# Shaping a minibinder for a capsular biosynthesis protein

The target is a capsular biosynthesis protein, or possibly one domain of it. Its binding site combines loops and helical segments, offering exposed backbone, aromatic rings and charged side chains.

Target sequence: MKRLVVDLDDTLTKNNPDLSYSDKEPNLPLIEKLREYKSEGFEILIQTARNMRTYQGAVGKINANTLPIIIEWLKKHDVPYDEIYVGKPWCGTEGFYIDDRAVRPSEFLSLSLEEINTLIETHK

The binder is an 86-residue miniprotein that meets this site with its first two helices.

Starting binder: SNNEREIAYLRTESLDVVALLRQGLEEFKAYRAAGQTTQAESTRSEIRHLLGALRSDIQELEADGAPADFLDKLRNAAQDVERRAQ

Predicted complex (target, then binder):
């Protein structure tokens, strides 16, 4: 099974602290590379922690208030995806995610699938 | 640095909360104009929650040394929303 689990903010969006989430610019090179992976049979699943701090983990409120805004942004920028998840555990402002299958957006952009597979196997 | 990363996150989050508050004000105004008192009161409660989130962001931004003009902009937005949600 071929699946990409893709973050939203600072991954599909470009980092710009002067803009609200809905005003963020798309990371066009990354989105184009997602289209290439999808054409090769990868499913694309978006998972986001957006507004988990704002709503104190109340996923139902995020579904009602935030998810429609996210979907409109994805549609506006023609972002490919098969599934979308809110409620990703937020790692805080000083935390980070640890995962043996994770790559950075810059690694995804610069490396081939073969190089990414090697990176994952080498840095277990 | 962690401090710079926290400021960058909180700047975006605080602007997002302001946008959510303004959307809430439009809903509140619409419910009140339609005589939908229960829905208007529910919307006001959500606005107060979001105001709490915004004030928490302002506190953390201030502690991190965010620019005073940005903090004042957020404080003015919070004050305006609070007044309009009366």

All structures and binding effects described here are computed predictions rather than measurements. Each round mutates the current lead, the best binder so far.

## 1. Tyr9→Glu

In helix 1, binder Tyr9 rests against target Arg53, Trp90 and Thr93. Would Tyr9→Glu be considered an affinity-maturing change?

No, it erodes predicted affinity. Glutamate only grazes target Gly92 and Thr93, suggesting that a negative charge cannot replace the ring's packing, even near an arginine.

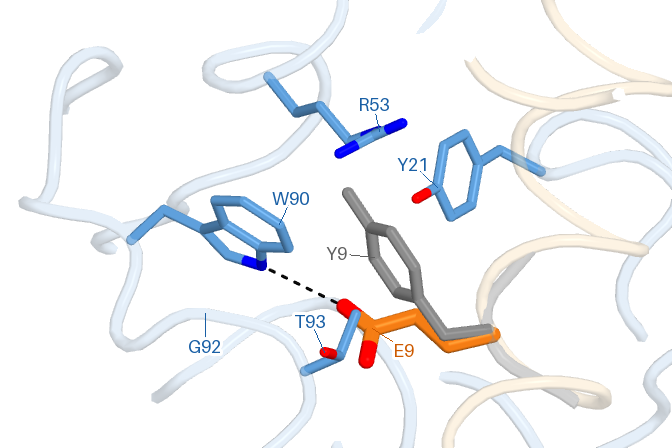
Tyr9→Glu, with the old side chain gray, the new one orange, and target Tyr21, Arg53, Trp90 and Thr93 blue. Here and below, any dashes link polar atoms that lie close in one sampled model; the description keeps to bonds found in a majority of the models.

## 2. Glu6→Pro and Leu50→Ile

Binder Glu6, in helix 1, hydrogen-bonds to target Thr93 near target Glu94. Binder Leu50, in helix 2, lies against target Tyr55. What's the binding verdict on this pair?

Unfavorable: much weaker predicted binding, with no reliable bound arrangement. Proline may distort helix 1, but its effect cannot be separated from isoleucine's.

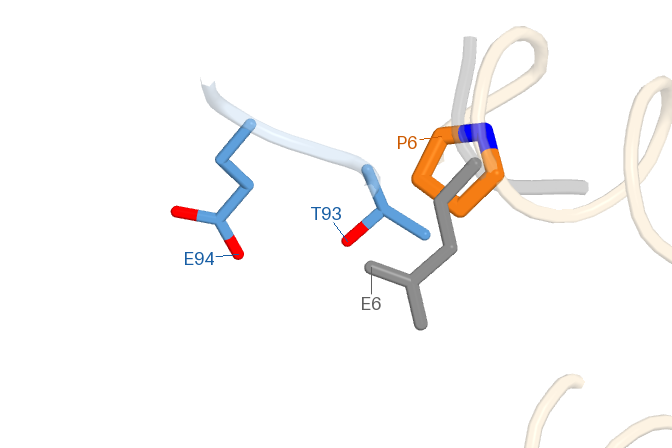
Glu6→Pro, with target Thr93 and Glu94.

## 3. Glu13→Gly

Binder Glu13, in helix 1, forms a salt bridge with target Arg53 and a hydrogen bond with target Thr54. Hypothetically, would Glu13→Gly make binding worse or better?

Far worse, in the prediction. Glycine loses both interactions and merely brushes target Tyr21. Its flexibility may also weaken the helix.

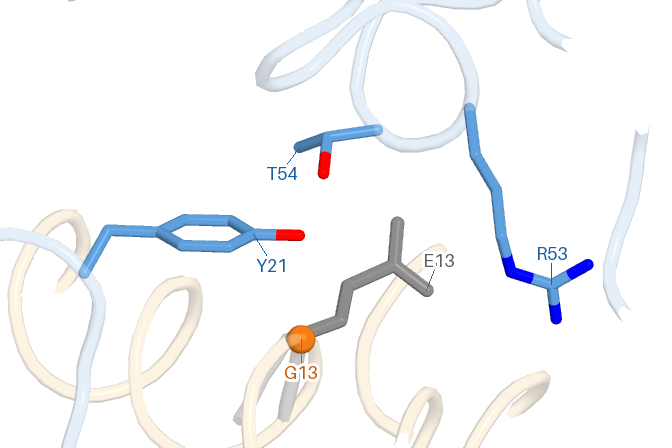
Glu13→Gly, with target Tyr21, Arg53 and Thr54.

## 4. Tyr9→Phe

The binder's Tyr9 contacts target Arg53, Trp90 and Thr93. Does Tyr9→Phe, which removes its hydroxyl, disrupt association?

No, predicted association is promoted, and this becomes the current lead. The ring keeps its partners, while binder Glu13 shifts its hydrogen bond from target Thr54 to target Tyr21. Binder Glu6 loses its hydrogen bond to target Thr93. The less polar ring may simply fit this patch better.

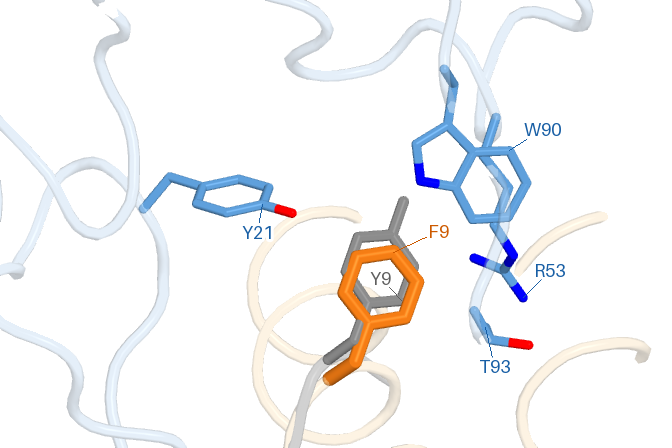
Tyr9→Phe, with target Tyr21, Arg53, Trp90 and Thr93.

## 5. Ala8→Leu and Leu20→Asn

Along helix 1, binder Ala8 touches target Pro17, and binder Leu20 meets target Tyr55. Would these mutations mature affinity?

No, computed affinity falls. Leu8 still touches target Pro17, but Asn20 leaves target Tyr55 and only skims target Ile69. The salt bridge from binder Glu46 to target Lys61 also disappears. Lost hydrophobic packing is a plausible cause, though neither mutation is tested alone.

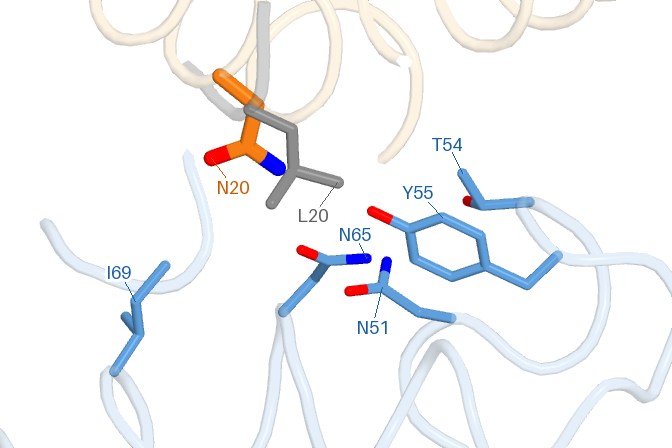
Leu20→Asn, with target Tyr55, Asn65 and Ile69.

## 6. Asp57→Gln

From helix 2, binder Asp57 forms a salt bridge with target Arg53. What's the binding verdict on Asp57→Gln?

Unfavorable: weaker modelled binding. Neutral glutamine hardly reaches target Thr54, and binder Glu13 loses its own bridge to target Arg53. The binder's acids probably work together to hold that arginine in place.

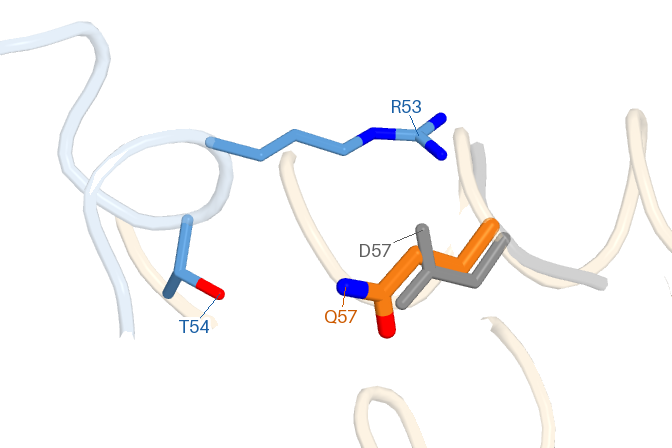
Asp57→Gln, with target Arg53 and Thr54.

## 7. Asp16→Glu and Leu50→Met

Binder Asp16, in helix 1, lies against target Tyr21 and hydrogen-bonds to target Asn51, while binder Leu50 contacts target Tyr55. Would these longer replacements make binding worse or better?

Worse, as modelled. Glu16 keeps its partners, but Met50 finds no stable contact, and binder Glu46 and Glu60 lose their salt bridges to target Lys61 and Arg53, respectively. Helix 2 may sit less well, though either mutation could be responsible.

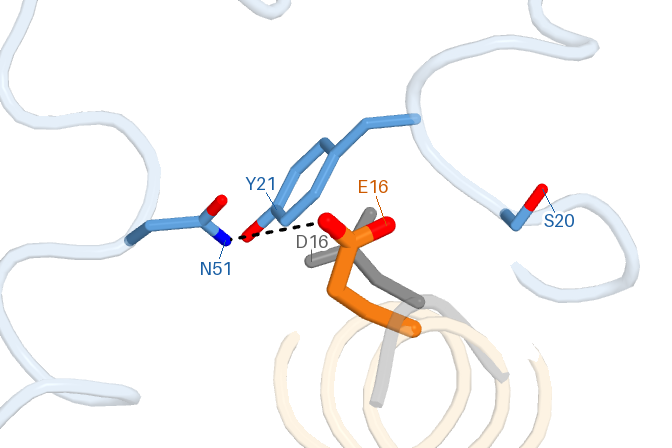
Asp16→Glu, with target Ser20, Tyr21 and Asn51.

## 8. His49→Tyr

In the current lead, His49 of helix 2 lightly touches target Lys61. Does His49→Tyr disrupt association?

No, it promotes predicted association, and Tyr49 joins Phe9 in the current lead. The tyrosine hydrogen-bonds to the backbone of target Thr54 and leans on target Tyr55, probably anchoring helix 2 through its longer reach. Binder Thr12 also gains a hydrogen bond to the backbone of target Pro17.

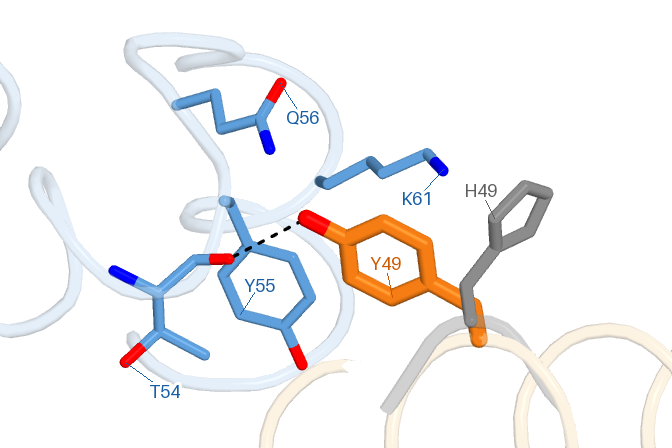
His49→Tyr, with target Thr54, Tyr55, Gln56 and Lys61.

## 9. Thr12→Ile

Binder Thr12, in helix 1, hydrogen-bonds to target Lys24 and to the target backbone at Asn16, Pro17 and Leu19. It also touches target Tyr21. Would Thr12→Ile count as affinity-maturing?

No, predicted affinity drops sharply. Isoleucine contacts target Pro17 and Tyr21 but makes none of those hydrogen bonds. This loop appears to need the hydroxyl.

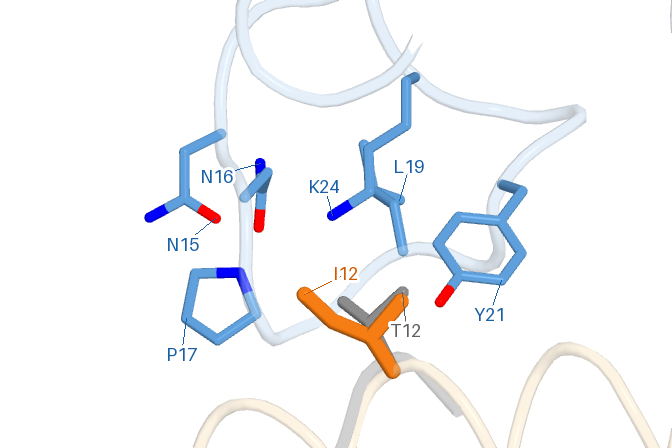
Thr12→Ile, with target Asn16, Pro17, Leu19, Tyr21 and Lys24.

## 10. Asn2→Pro

At the start of helix 1, the current lead's Asn2 touches target Glu94. What's the binding verdict on Asn2→Pro?

Indifferent: no real change is predicted, so the current lead stays. Proline keeps the contact and is probably tolerated because a helix's first turn does not need its backbone amide hydrogens for helical bonding.

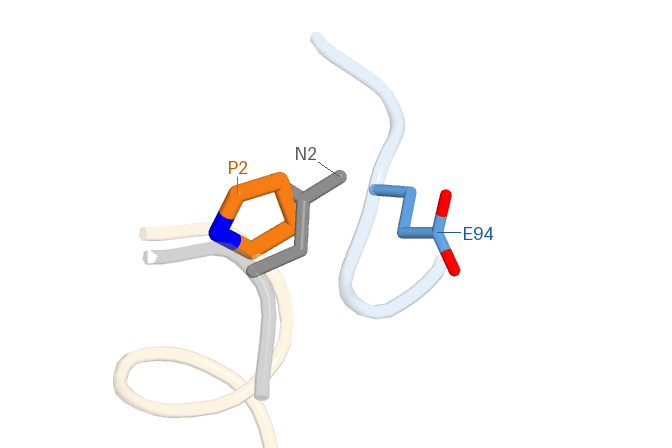
Asn2→Pro, with target Glu94.

## 11. Phe9→Thr and Thr12→Trp

Binder Phe9 sits against target Arg53, Trp90 and Thr93, while binder Thr12 hydrogen-bonds to the loop around target Pro17. Hypothetically, would this pair make binding worse or better?

Far worse, by prediction. Thr9 retains only target Thr93, and Trp12 lies against target Asn15 and Pro17 without the old hydrogen bonds. Binder Glu13 also loses its salt bridge. Both mutations plausibly contribute.

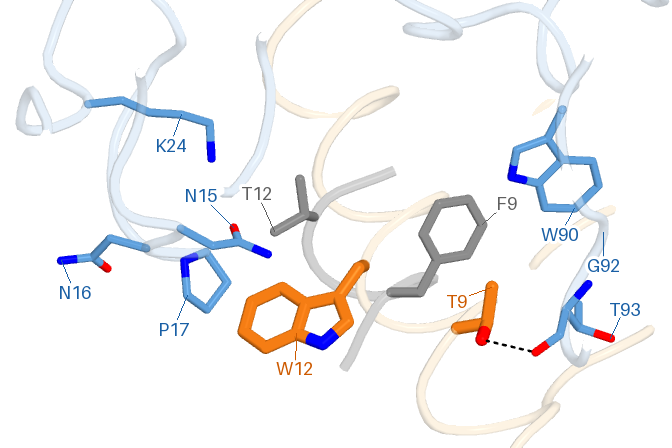
Phe9→Thr and Thr12→Trp, with target Asn15, Pro17, Trp90 and Thr93.

## 12. Phe9→Tyr and Leu20→Gln

Binder Phe9 meets target Arg53, Trp90 and Thr93, and binder Leu20 meets target Tyr55. Do these more polar replacements disrupt association?

Yes, modelled association is disrupted. Tyr9 loses contact with target Arg53, while Gln20 trades packing for a hydrogen bond to target Tyr55. Round 4 suggests that restoring tyrosine explains some of the loss, but glutamine's share is uncertain.

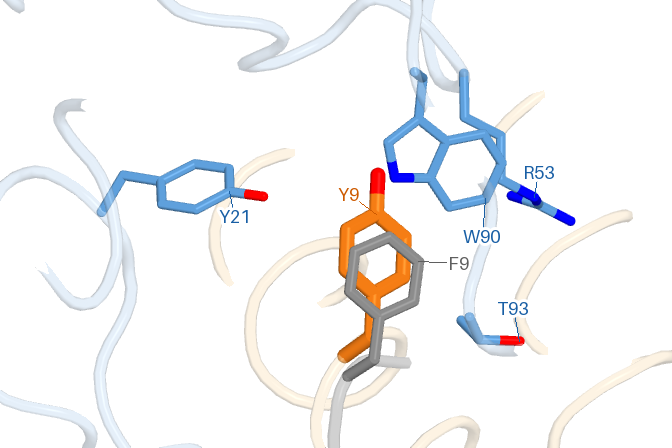
Phe9→Tyr, with target Tyr21, Arg53, Trp90 and Thr93.

## 13. Phe9→Trp

The binder's Phe9 presents a single ring to target Arg53, Trp90 and Thr93. Would enlarging it through Phe9→Trp mature affinity?

No, it erodes computed affinity. Tryptophan keeps target Arg53 and Thr93 but loses target Trp90, and binder Glu60 loses its salt bridge. The double ring may be too bulky for this patch.

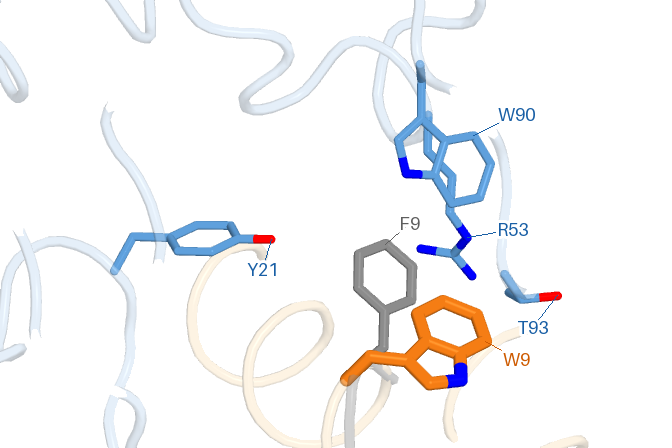
Phe9→Trp, with target Tyr21, Arg53, Trp90 and Thr93.

## 14. Leu20→Ile and Glu60→Gly

Binder Leu20 contacts target Tyr55, and binder Glu60, in helix 2, pairs with target Arg53. What's the binding verdict on these mutations?

Unfavorable: far weaker binding is predicted. Ile20 scarcely reaches target Tyr55, and Gly60 makes no lasting contact. Poorer packing, lost charge and a more flexible helix could all contribute.

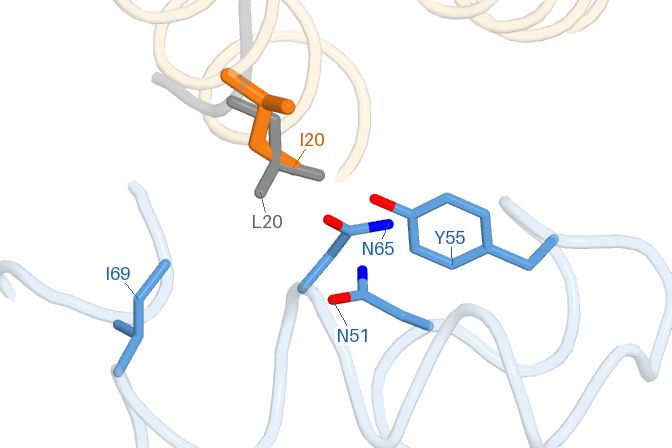
Leu20→Ile, with target Asn51, Tyr55, Asn65 and Ile69.

## 15. Leu10→Ile and Arg11→Pro

Within helix 1, binder Leu10 grazes target Arg53, while binder Arg11 rests on target Pro17 and forms a salt bridge with target Asp18. Would this pair make binding worse or better?

Much worse, as computed. Ile10 still grazes target Arg53, but Pro11 loses the salt bridge, and binder Thr12 loses its bonds to the backbone of target Asn16 and Leu19. A proline inside the helix is the likelier cause, though it is not tested alone.

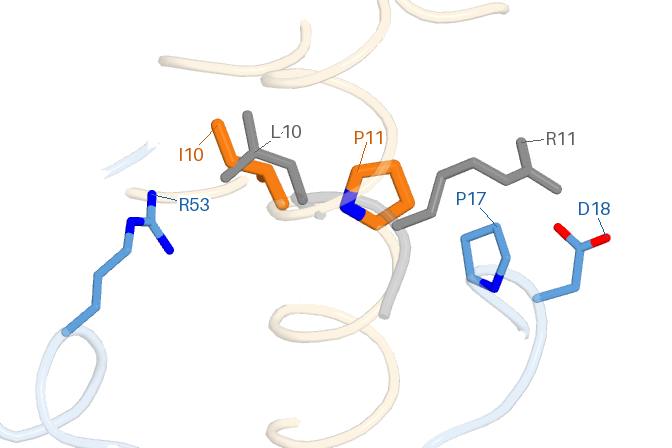
Leu10→Ile and Arg11→Pro, with target Pro17, Asp18 and Arg53.

## 16. Thr12→Met

Binder Thr12 hydrogen-bonds to target Lys24 and the nearby loop backbone. Does Thr12→Met disrupt association?

Yes, predicted association weakens. Methionine touches target Pro17 and Tyr21 without replacing the hydrogen bonds. Its flexibility may explain why it costs less than isoleucine.

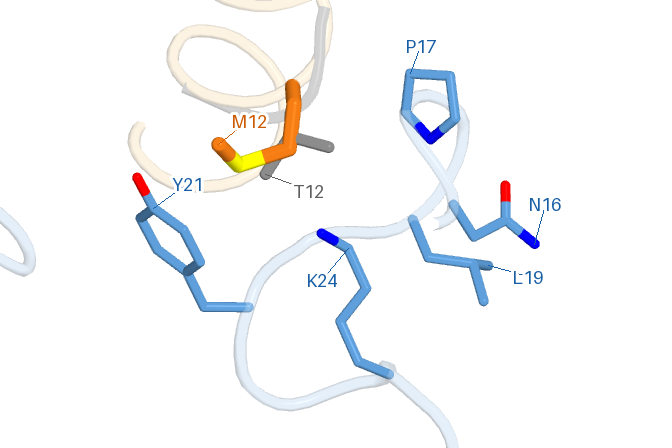
Thr12→Met, with target Asn16, Pro17, Leu19, Tyr21 and Lys24.

## 17. Glu6→Val and Ala19→Val

In helix 1, binder Glu6 touches target Thr93 and lies near target Glu94, while binder Ala19 brushes target Ser20. Would these mutations be considered affinity-maturing?

Yes, predicted affinity matures, and both enter the current lead. Val6 keeps the contact with target Thr93 without placing a like charge beside target Glu94. Val19 lightly touches target Ser20, Ser22 and Ile69. Target Asn65 gains packing from binder Leu20 and a hydrogen bond to its backbone from binder Gln23. Reduced repulsion and a better-seated helix may both help, but neither mutation can be credited alone.

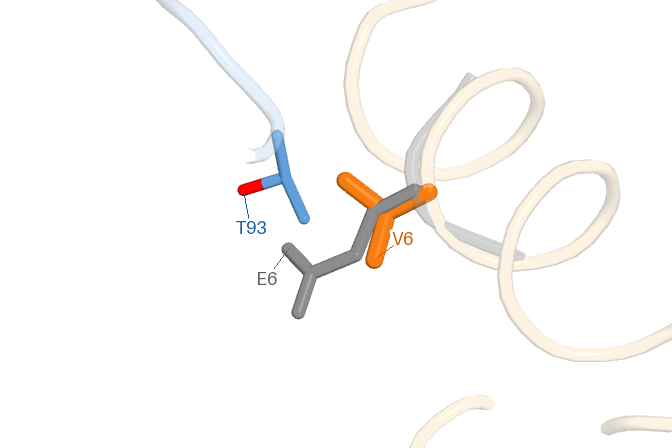
Glu6→Val, with target Thr93.

## What this target wants

The best design comes from round 17 and carries Glu6→Val, Tyr9→Phe, Ala19→Val and His49→Tyr. It is predicted to bind far better than the starting binder, with a confidently modelled interface.

Final binder: SNNERVIAFLRTESLDVVVLLRQGLEEFKAYRAAGQTTQAESTRSEIRYLLGALRSDIQELEADGAPADFLDKLRNAAQDVERRAQ

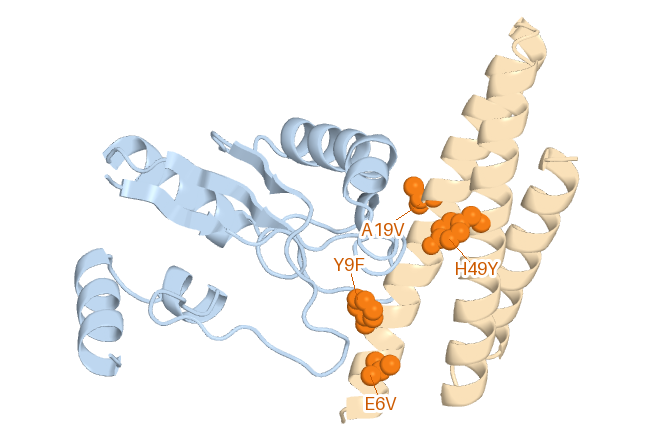
The final complex, with the target pale blue, the binder pale orange and the mutated side chains as orange spheres.

On binder helix 1, the predictions favor phenylalanine at position 9, against target Arg53, Trp90 and Thr93, and threonine at 12, for hydrogen bonds to the target loop and Lys24. They support keeping binder Arg11 opposite target Asp18 and binder Asp16 beside target Asn51, although that evidence comes from paired mutations. Valines at binder positions 6 and 19 are favored together.

Across both helices, the predictions favor acids at binder positions 13 and 57 for target Arg53. The case for binder Glu60 is less clear, since its salt bridge is absent from the final interface. Around target Tyr55, they favor binder Tyr49 and, more tentatively, leucines at 20 and 50.

They disfavor losing or enlarging the ring at 9, placing hydrophobic residues at 12, and removing the charge at 13 or 57. Proline and glycine within the helices are also best avoided, though proline appears tolerated at position 2.